Mutating a nanobody against the UPF0125 protein SALB1_3432

The target, SALB1_3432 from an unclassified Salinisphaera, or possibly one domain of it: MKQVDVVFALPGRCWRESVRIQAHATAAQVANASGLDAVCRAETGQAPSAYGVYGRKIGGEQVIADGQRLELYRPLTADPRERRRRRAGTDGAAPTA

The starting binder, a nanobody of 119 residues: QVQLVESGGGLVQAGGTLKLSCAASGSISSFIQIAWYRQAPGKQRELVASISLFGSTYYADSVKGRFTISKDNAENTLYLRMNSLKPEDTAVYYCKAGSLLSGEYTTYWGQGTQVTVSS

The predicted pose of the binder on its target:
């Protein structure tokens, strides 16, 4: 058994859950077990775009160690700037979180 | 207040089948995730299976291929069908539900139902 913390953030909002799960559970399995994969879908309409540990992107098949913190990355279409209309001709800057 | 009530546990011989139920006091379609956990004597509670609002499922390796999680929104009930039961499946089985209201994620637990598998 292992304990893994899971976090998911949108601008101005953050969700945290802790999961006690089998030691060989992968990032995808931990995310699903935490319920935060489903929070991401409920809030954004899409699954997380990636997983991370210590700020590094990892694959969903990677095993998470005991005591690590799994980070769920928001979908690209959940960018806050998607709420604002693009200005014609002059606003080519990529939105940021 | 959300209440979860498990039922369907009991004593069964190895190789047998049981179907556990978890009845919710609110609509289970409002839960974004529901799961079954189990706790054997002297062990920590472990995740067995889960199902999300969107149909994604998880199964622990020890039960994959033998257990099936499902939900029935009309009956407001989560199920765990357990086939090919083994003595090591002996545990108290708990239902857990996750609700997302006004951006707040809250989890709820049932009181558990005993499953005993004799050899």

The site centers on the target's helical residues between N32 and E43, with strand residues such as W15, E17 and R20 alongside. The nanobody meets it with all three CDR loops and part of its framework. Numbering is sequential along each chain and follows no antibody scheme. Every structure here is computed rather than measured, as is every gain, loss or neutral effect.

The first trial changes S to V at position 56 and Y to F at position 58, both in CDR2. S56 has no steady contact, while Y58 lies against target Q29 and N32. The pair is predicted to boost binding and is kept. V56 packs on target R41, and F58 retains the tyrosine's partners. A less polar surface may be easier to bury here, though neither mutation can be credited alone.

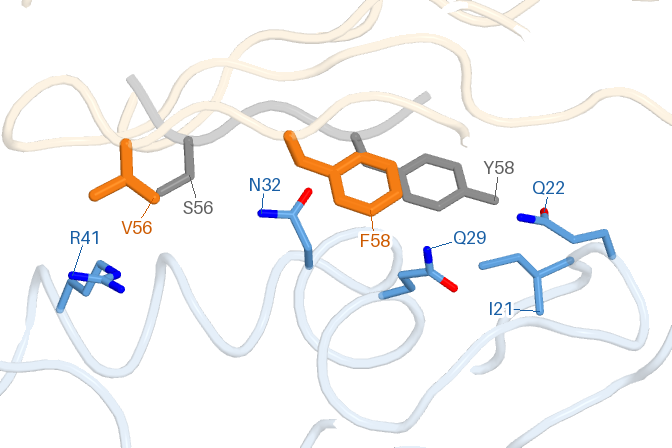
S56V and Y58F near target Q29, N32 and R41, with old side chains in gray, new ones in orange and target residues in blue. In every panel, a dashed line is a polar contact in that particular model; the text goes by what most predictions agree on, which may be fewer bonds.

Next comes Q to F at position 33, in CDR1, where the glutamine hydrogen-bonds to the backbone of target N32 and touches A38. The result is a predicted gain, and F33 is carried forward. The ring rests on target A33 and G35, whose small size probably leaves room for a flat, nonpolar group. Nearby, binder V56 now meets target N32, and binder F58 settles on target I21 and Q22.

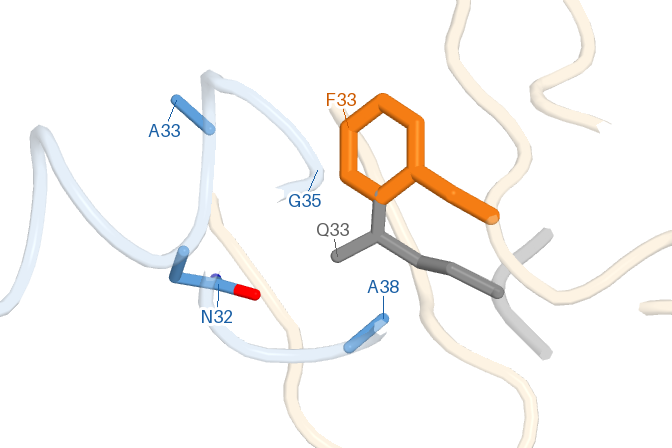
Q33F beside target N32, A33, G35 and A38.

Trial 3 makes two CDR2 mutations, S to N at position 52 and T to S at position 57. S52 only grazes target A38, and the backbone of T57 hydrogen-bonds to target N32. The change is computed to be favorable, so both stay. N52 packs against A38, while S57 keeps only a faint contact with N32. The longer asparagine may fill a gap, but its share of the gain is unknown.

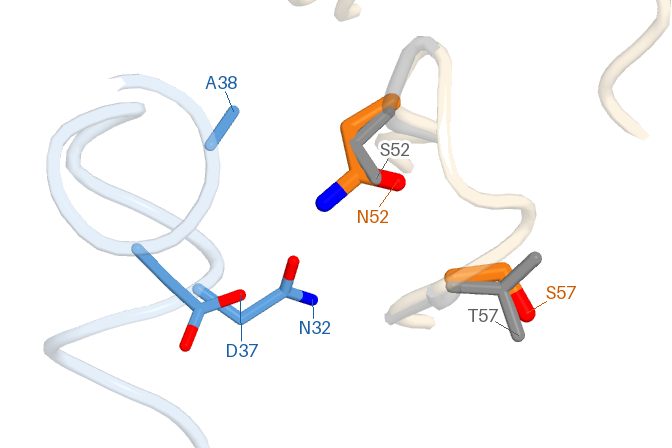
S52N and T57S with target N32, D37 and A38.

Trial 4 combines V to S at position 56 with G to L at position 98, in CDR3. V56 leans on target N32, and G98 has no stable partner. Together they are predicted to diminish binding, and neither is adopted. S56 brushes target N32 and R41, and L98 hardly reaches target G35 and V39. Binder G103 loses its backbone hydrogen bond to target W15, suggesting that CDR3 shifts to accommodate the leucine.

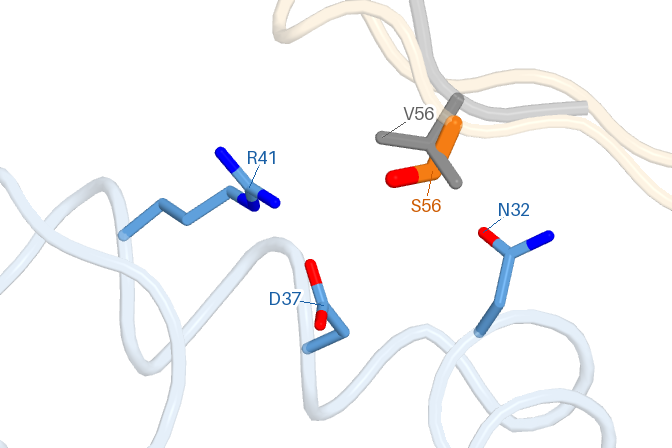
V56S near target N32, D37 and R41.

Trial 5 pairs G to L at position 98 with Y to L at position 105. G98 offers no steady contact, whereas Y105 spreads over target E17, G35, L36 and V39. This brings a predicted gain, and both leucines join the best design so far. L98 takes over E17 and G35, L105 packs on target W15 and V39, and binder T107 gains a hydrogen bond to E17. Since Y105 was still present in the previous trial, a plausible reading is that shrinking it makes room for L98.

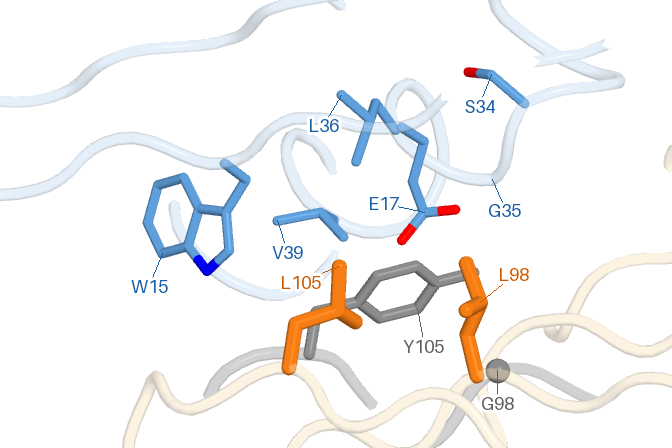
G98L and Y105L among target W15, E17, G35 and V39.

Trial 6 returns to CDR2 with S to T at position 50 and F to A at position 58. S50 skims target A33, and F58 rests on target I21 and Q22. A large loss is predicted, and the pair is dropped. Both new residues merely graze target N32, and binder L47 comes away from target V19 and I21. Removing the ring probably leaves a hollow, although T50 may also contribute.

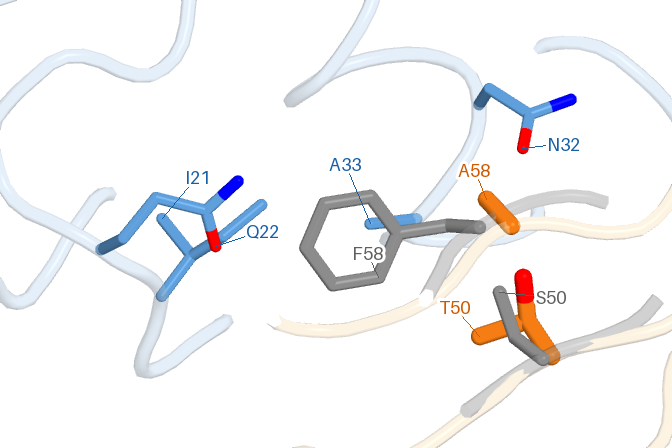
S50T and F58A with target I21, Q22, N32 and A33.

In trial 7, the only mutation is L to V at position 100, a CDR3 residue that packs on target E43. It is computed to be strongly unfavorable and is discarded. V100 makes just glancing contact with target V39 and E43. Valine is also nonpolar, but it is shorter and branches closer to the backbone, so reach and shape seem to matter here.

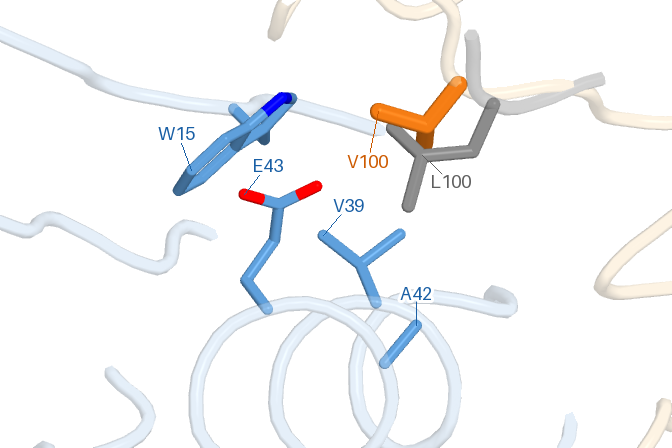
L100V near target V39, A42 and E43.

Trial 8 changes F to A at position 33 and G to P at position 103. F33 covers target A33, S34 and G35, and the G103 backbone hydrogen-bonds to target W15. Predicted binding falls sharply, so neither is kept. The alanine scarcely touches G35, and the proline sits loosely by target R13 and W15 without the hydrogen bond. Proline restricts the backbone and has no amide hydrogen to donate, so either it or the missing ring could be responsible.

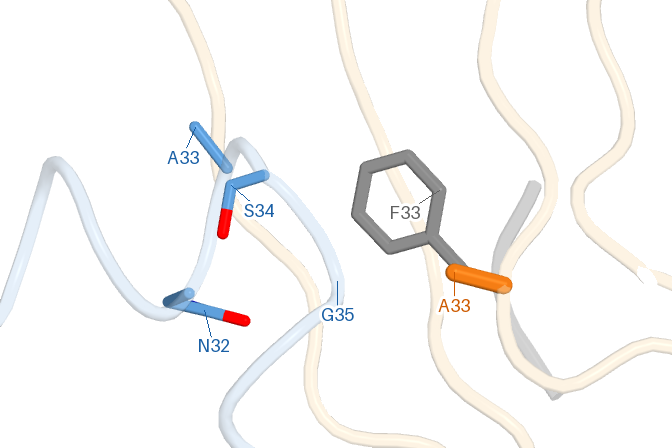
F33A beside target A33, S34 and G35.

Trial 9 tests G to N at position 103, again replacing the glycine bonded to target W15. The outcome is a predicted loss, and glycine stays. N103 preserves the backbone bond and even adds a hydrogen bond to target R13. However, binder L47 loses target V19 and I21, and binder L98 loses target G35. The loop may need glycine's flexibility to seat the rest of the interface.

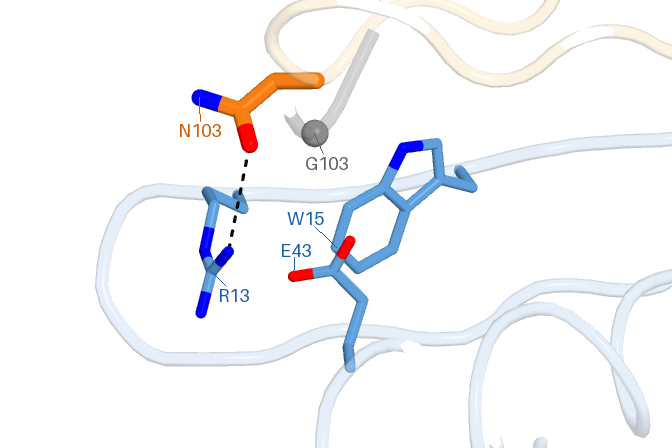
G103N with target R13, W15 and E43.

Trial 10 brings F to W at position 54, in CDR2, and S to G at position 102, in CDR3. F54 lies on target A38 and R41, while S102 has no regular partner. Predicted binding is essentially unchanged, and the best design so far stands. W54 holds the same contacts and extends to target A42, and G102 stays out of steady contact. A larger aromatic ring appears to be tolerated without clear benefit.

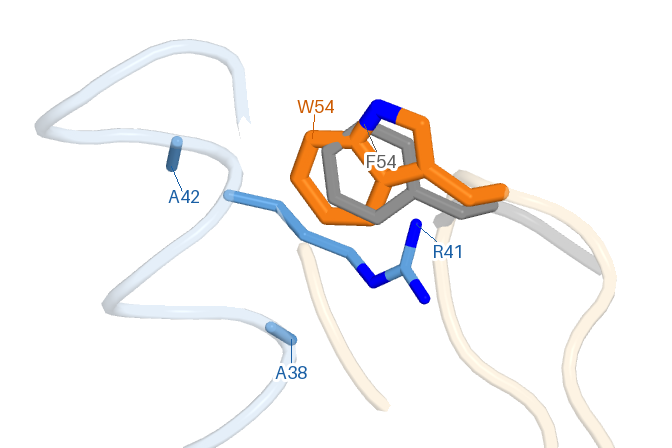
F54W against target A38, R41 and A42.

Trial 11 makes F to L at position 54 and L to P at position 100, replacing the residues that pack on target A38 and R41 and on target E43, respectively. The pair is predicted to diminish binding severely and is set aside. The variant cannot be placed reliably on the target, so there are no new contacts to interpret. Losing the ring or distorting CDR3 with proline are both possible causes.

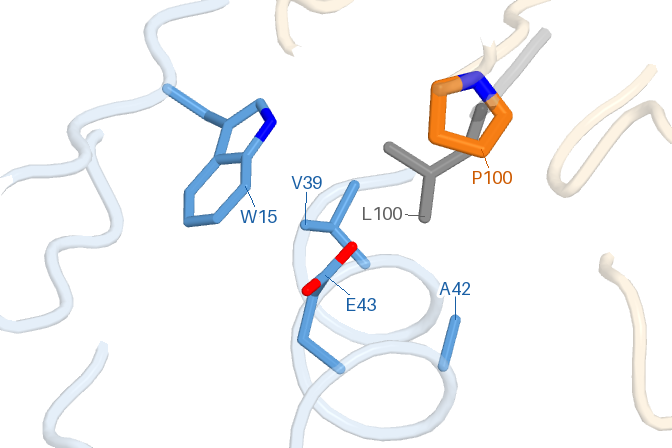
L100P near target V39, A42 and E43.

In trial 12, F to N at position 58 replaces the ring that sits on target I21 and Q22. This is computed to be unfavorable, and F58 remains. N58 hydrogen-bonds to the backbone of target Q29, but binder L47 loses I21 and binder D61 loses a hydrogen bond to Q22. A small polar group apparently cannot make up for the ring's packing.

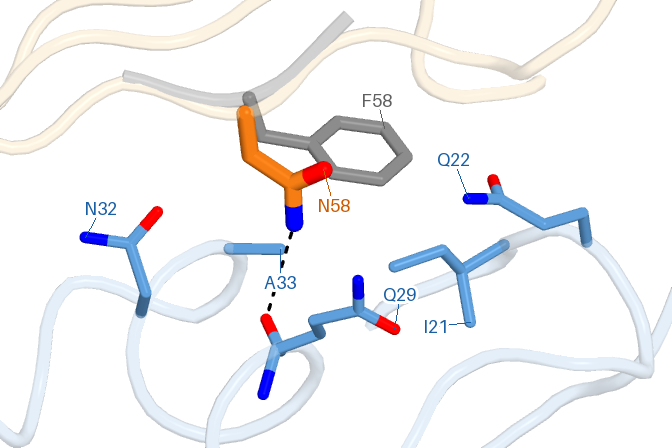
F58N among target I21, Q22, Q29 and N32.

Trial 13 changes F to D at position 54 and F to I at position 58. The old rings contact target A38 and R41, and target I21 and Q22, respectively. A large predicted loss follows, and both mutations are rejected. D54 forms a salt bridge with R41, and I58 packs on target Q29 and N32, while binder N52 and V56 lose their packing. Charge pairing and an aliphatic side chain seem, together, a poor substitute for the aromatic surfaces.

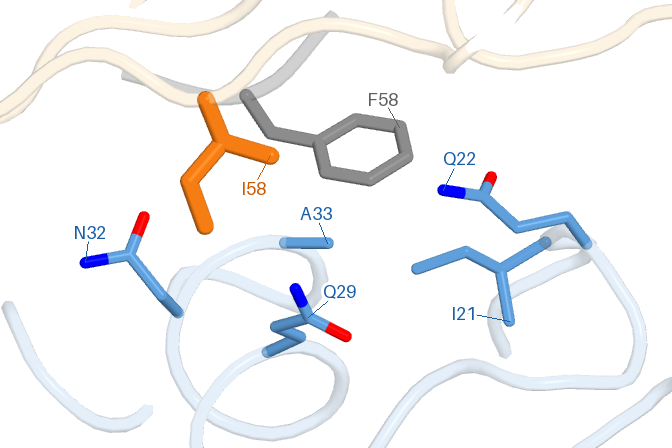
F58I with target I21, Q22, Q29 and N32.

Trial 14 introduces S to E at position 50 and S to N at position 102. S50 lightly touches target A33, and S102 has no lasting contact. The combination is computed to be highly unfavorable and goes no further. Its binding arrangement is too uncertain for contacts to explain the result. One possibility is that a long, charged glutamate fits badly so close to A33.

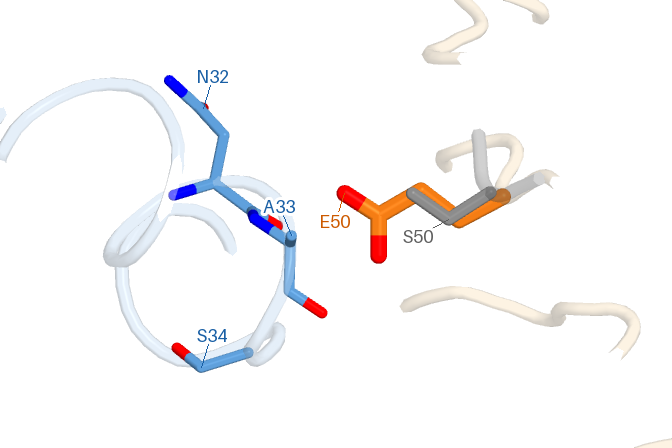
S50E beside target N32, A33 and S34, with the variant laid onto the earlier design's pose.

Trial 15 takes F back to Q at position 33 and changes L to S at position 98. F33 packs on target A33, S34 and G35, and L98 on target E17 and G35. Binding is predicted to drop steeply, so the earlier residues stay. Q33 hydrogen-bonds to the backbone of target N32 and G35, S98 finds no steady partner, and binder E46 and L47 lose contacts. As in trial 2, nonpolar cover around G35 appears to be worth more than polar bonds.

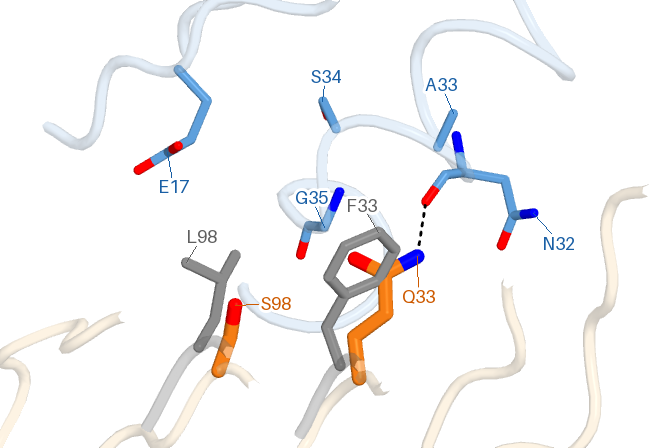
F33Q and L98S around target E17, N32, A33 and G35.

Trial 16 makes F to N at position 33 and F to D at position 58, replacing the rings on target A33 to G35 and on target I21 and Q22. The predicted loss is large, and neither mutation is retained. No dependable model of the complex emerges. The result nonetheless agrees with the earlier trials that put smaller or polar residues at these positions.

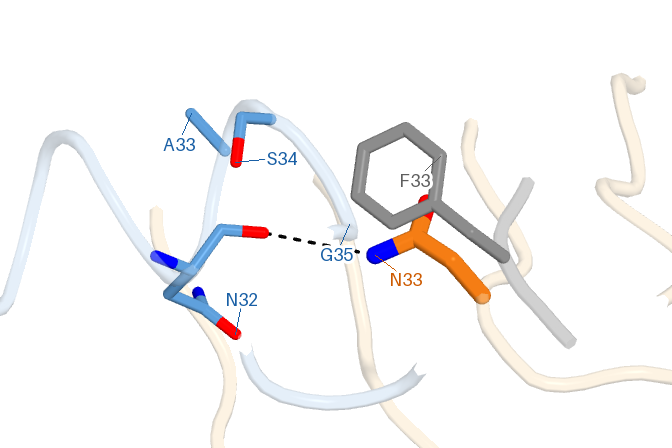
F33N near target N32, A33, S34 and G35.

Trial 17 tries V to S at position 56 by itself, where the valine packs on target N32. The computed effect is about neutral, and V56 is left in place. S56 only skims target N32 and R41, while binder S57 gains a backbone hydrogen bond to N32, which may compensate. This suggests that the loss in trial 4 owed more to placing L98 alongside Y105 than to the serine.

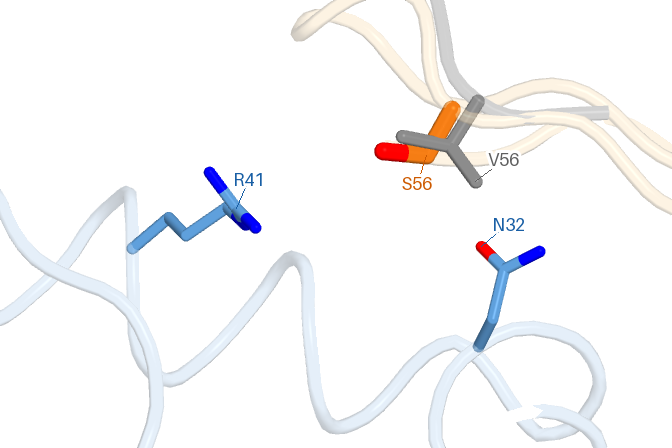
V56S with target N32 and R41.

Trial 18 combines F to Q at position 54 with L to F at position 98. F54 rests on target A38 and R41, and L98 on target E17 and G35. The pair is predicted to diminish binding greatly and is not kept. Q54 makes only slight contact with R41, F98 keeps the leucine's partners, and binder N52 and V56 lose their packing. The missing ring at 54 is a likely cause, though crowding by F98 cannot be excluded.

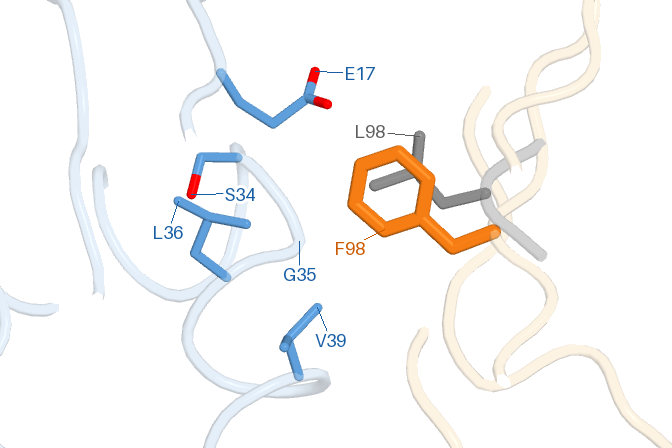
L98F near target E17, G35 and V39.

The best design overall is the one from trial 5, carrying Q33F, S52N, S56V, T57S, Y58F, G98L and Y105L. It has a confidently modelled interface and a large predicted gain in binding over the start.

Its sequence: QVQLVESGGGLVQAGGTLKLSCAASGSISSFIFIAWYRQAPGKQRELVASINLFGVSFYADSVKGRFTISKDNAENTLYLRMNSLKPEDTAVYYCKALSLLSGELTTYWGQGTQVTVSS

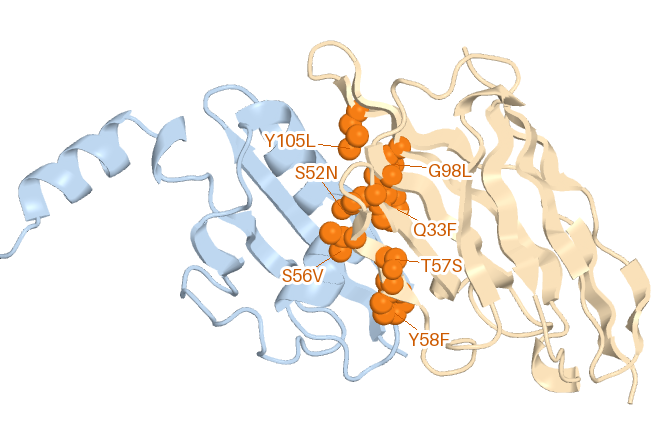
The whole final complex, with the target in pale blue, the binder in pale orange and the side chains that differ from the start as orange spheres.

For this target, the predictions favor a binder that covers the helical patch and neighboring strands with well-fitted nonpolar side chains. They favor phenylalanine at binder position 33 over target A33 to G35, and at 58 against target I21 and Q22. Position 54 appears to suit an aromatic ring on target A38 and R41, although it was only ever changed alongside another position. In CDR3, they favor leucines together at 98 and 105, leucine at 100 to reach target E43, and glycine at 103, whose backbone bonds to target W15. Position 56 accepts valine or serine.

Around this core, the modelled interface has framework L47 on target V19, I21 and A33, and polar links from binder Q44 to target R20, binder D61 to target Q22 and H24, and binder K96 and T107 to target E17. The predictions argue against shrinking the aromatic residues or shortening L100 and, less certainly, against proline at 100 or 103 and glutamate at 50. They also disfavor accepting a new hydrogen bond or salt bridge at the cost of the surrounding packing.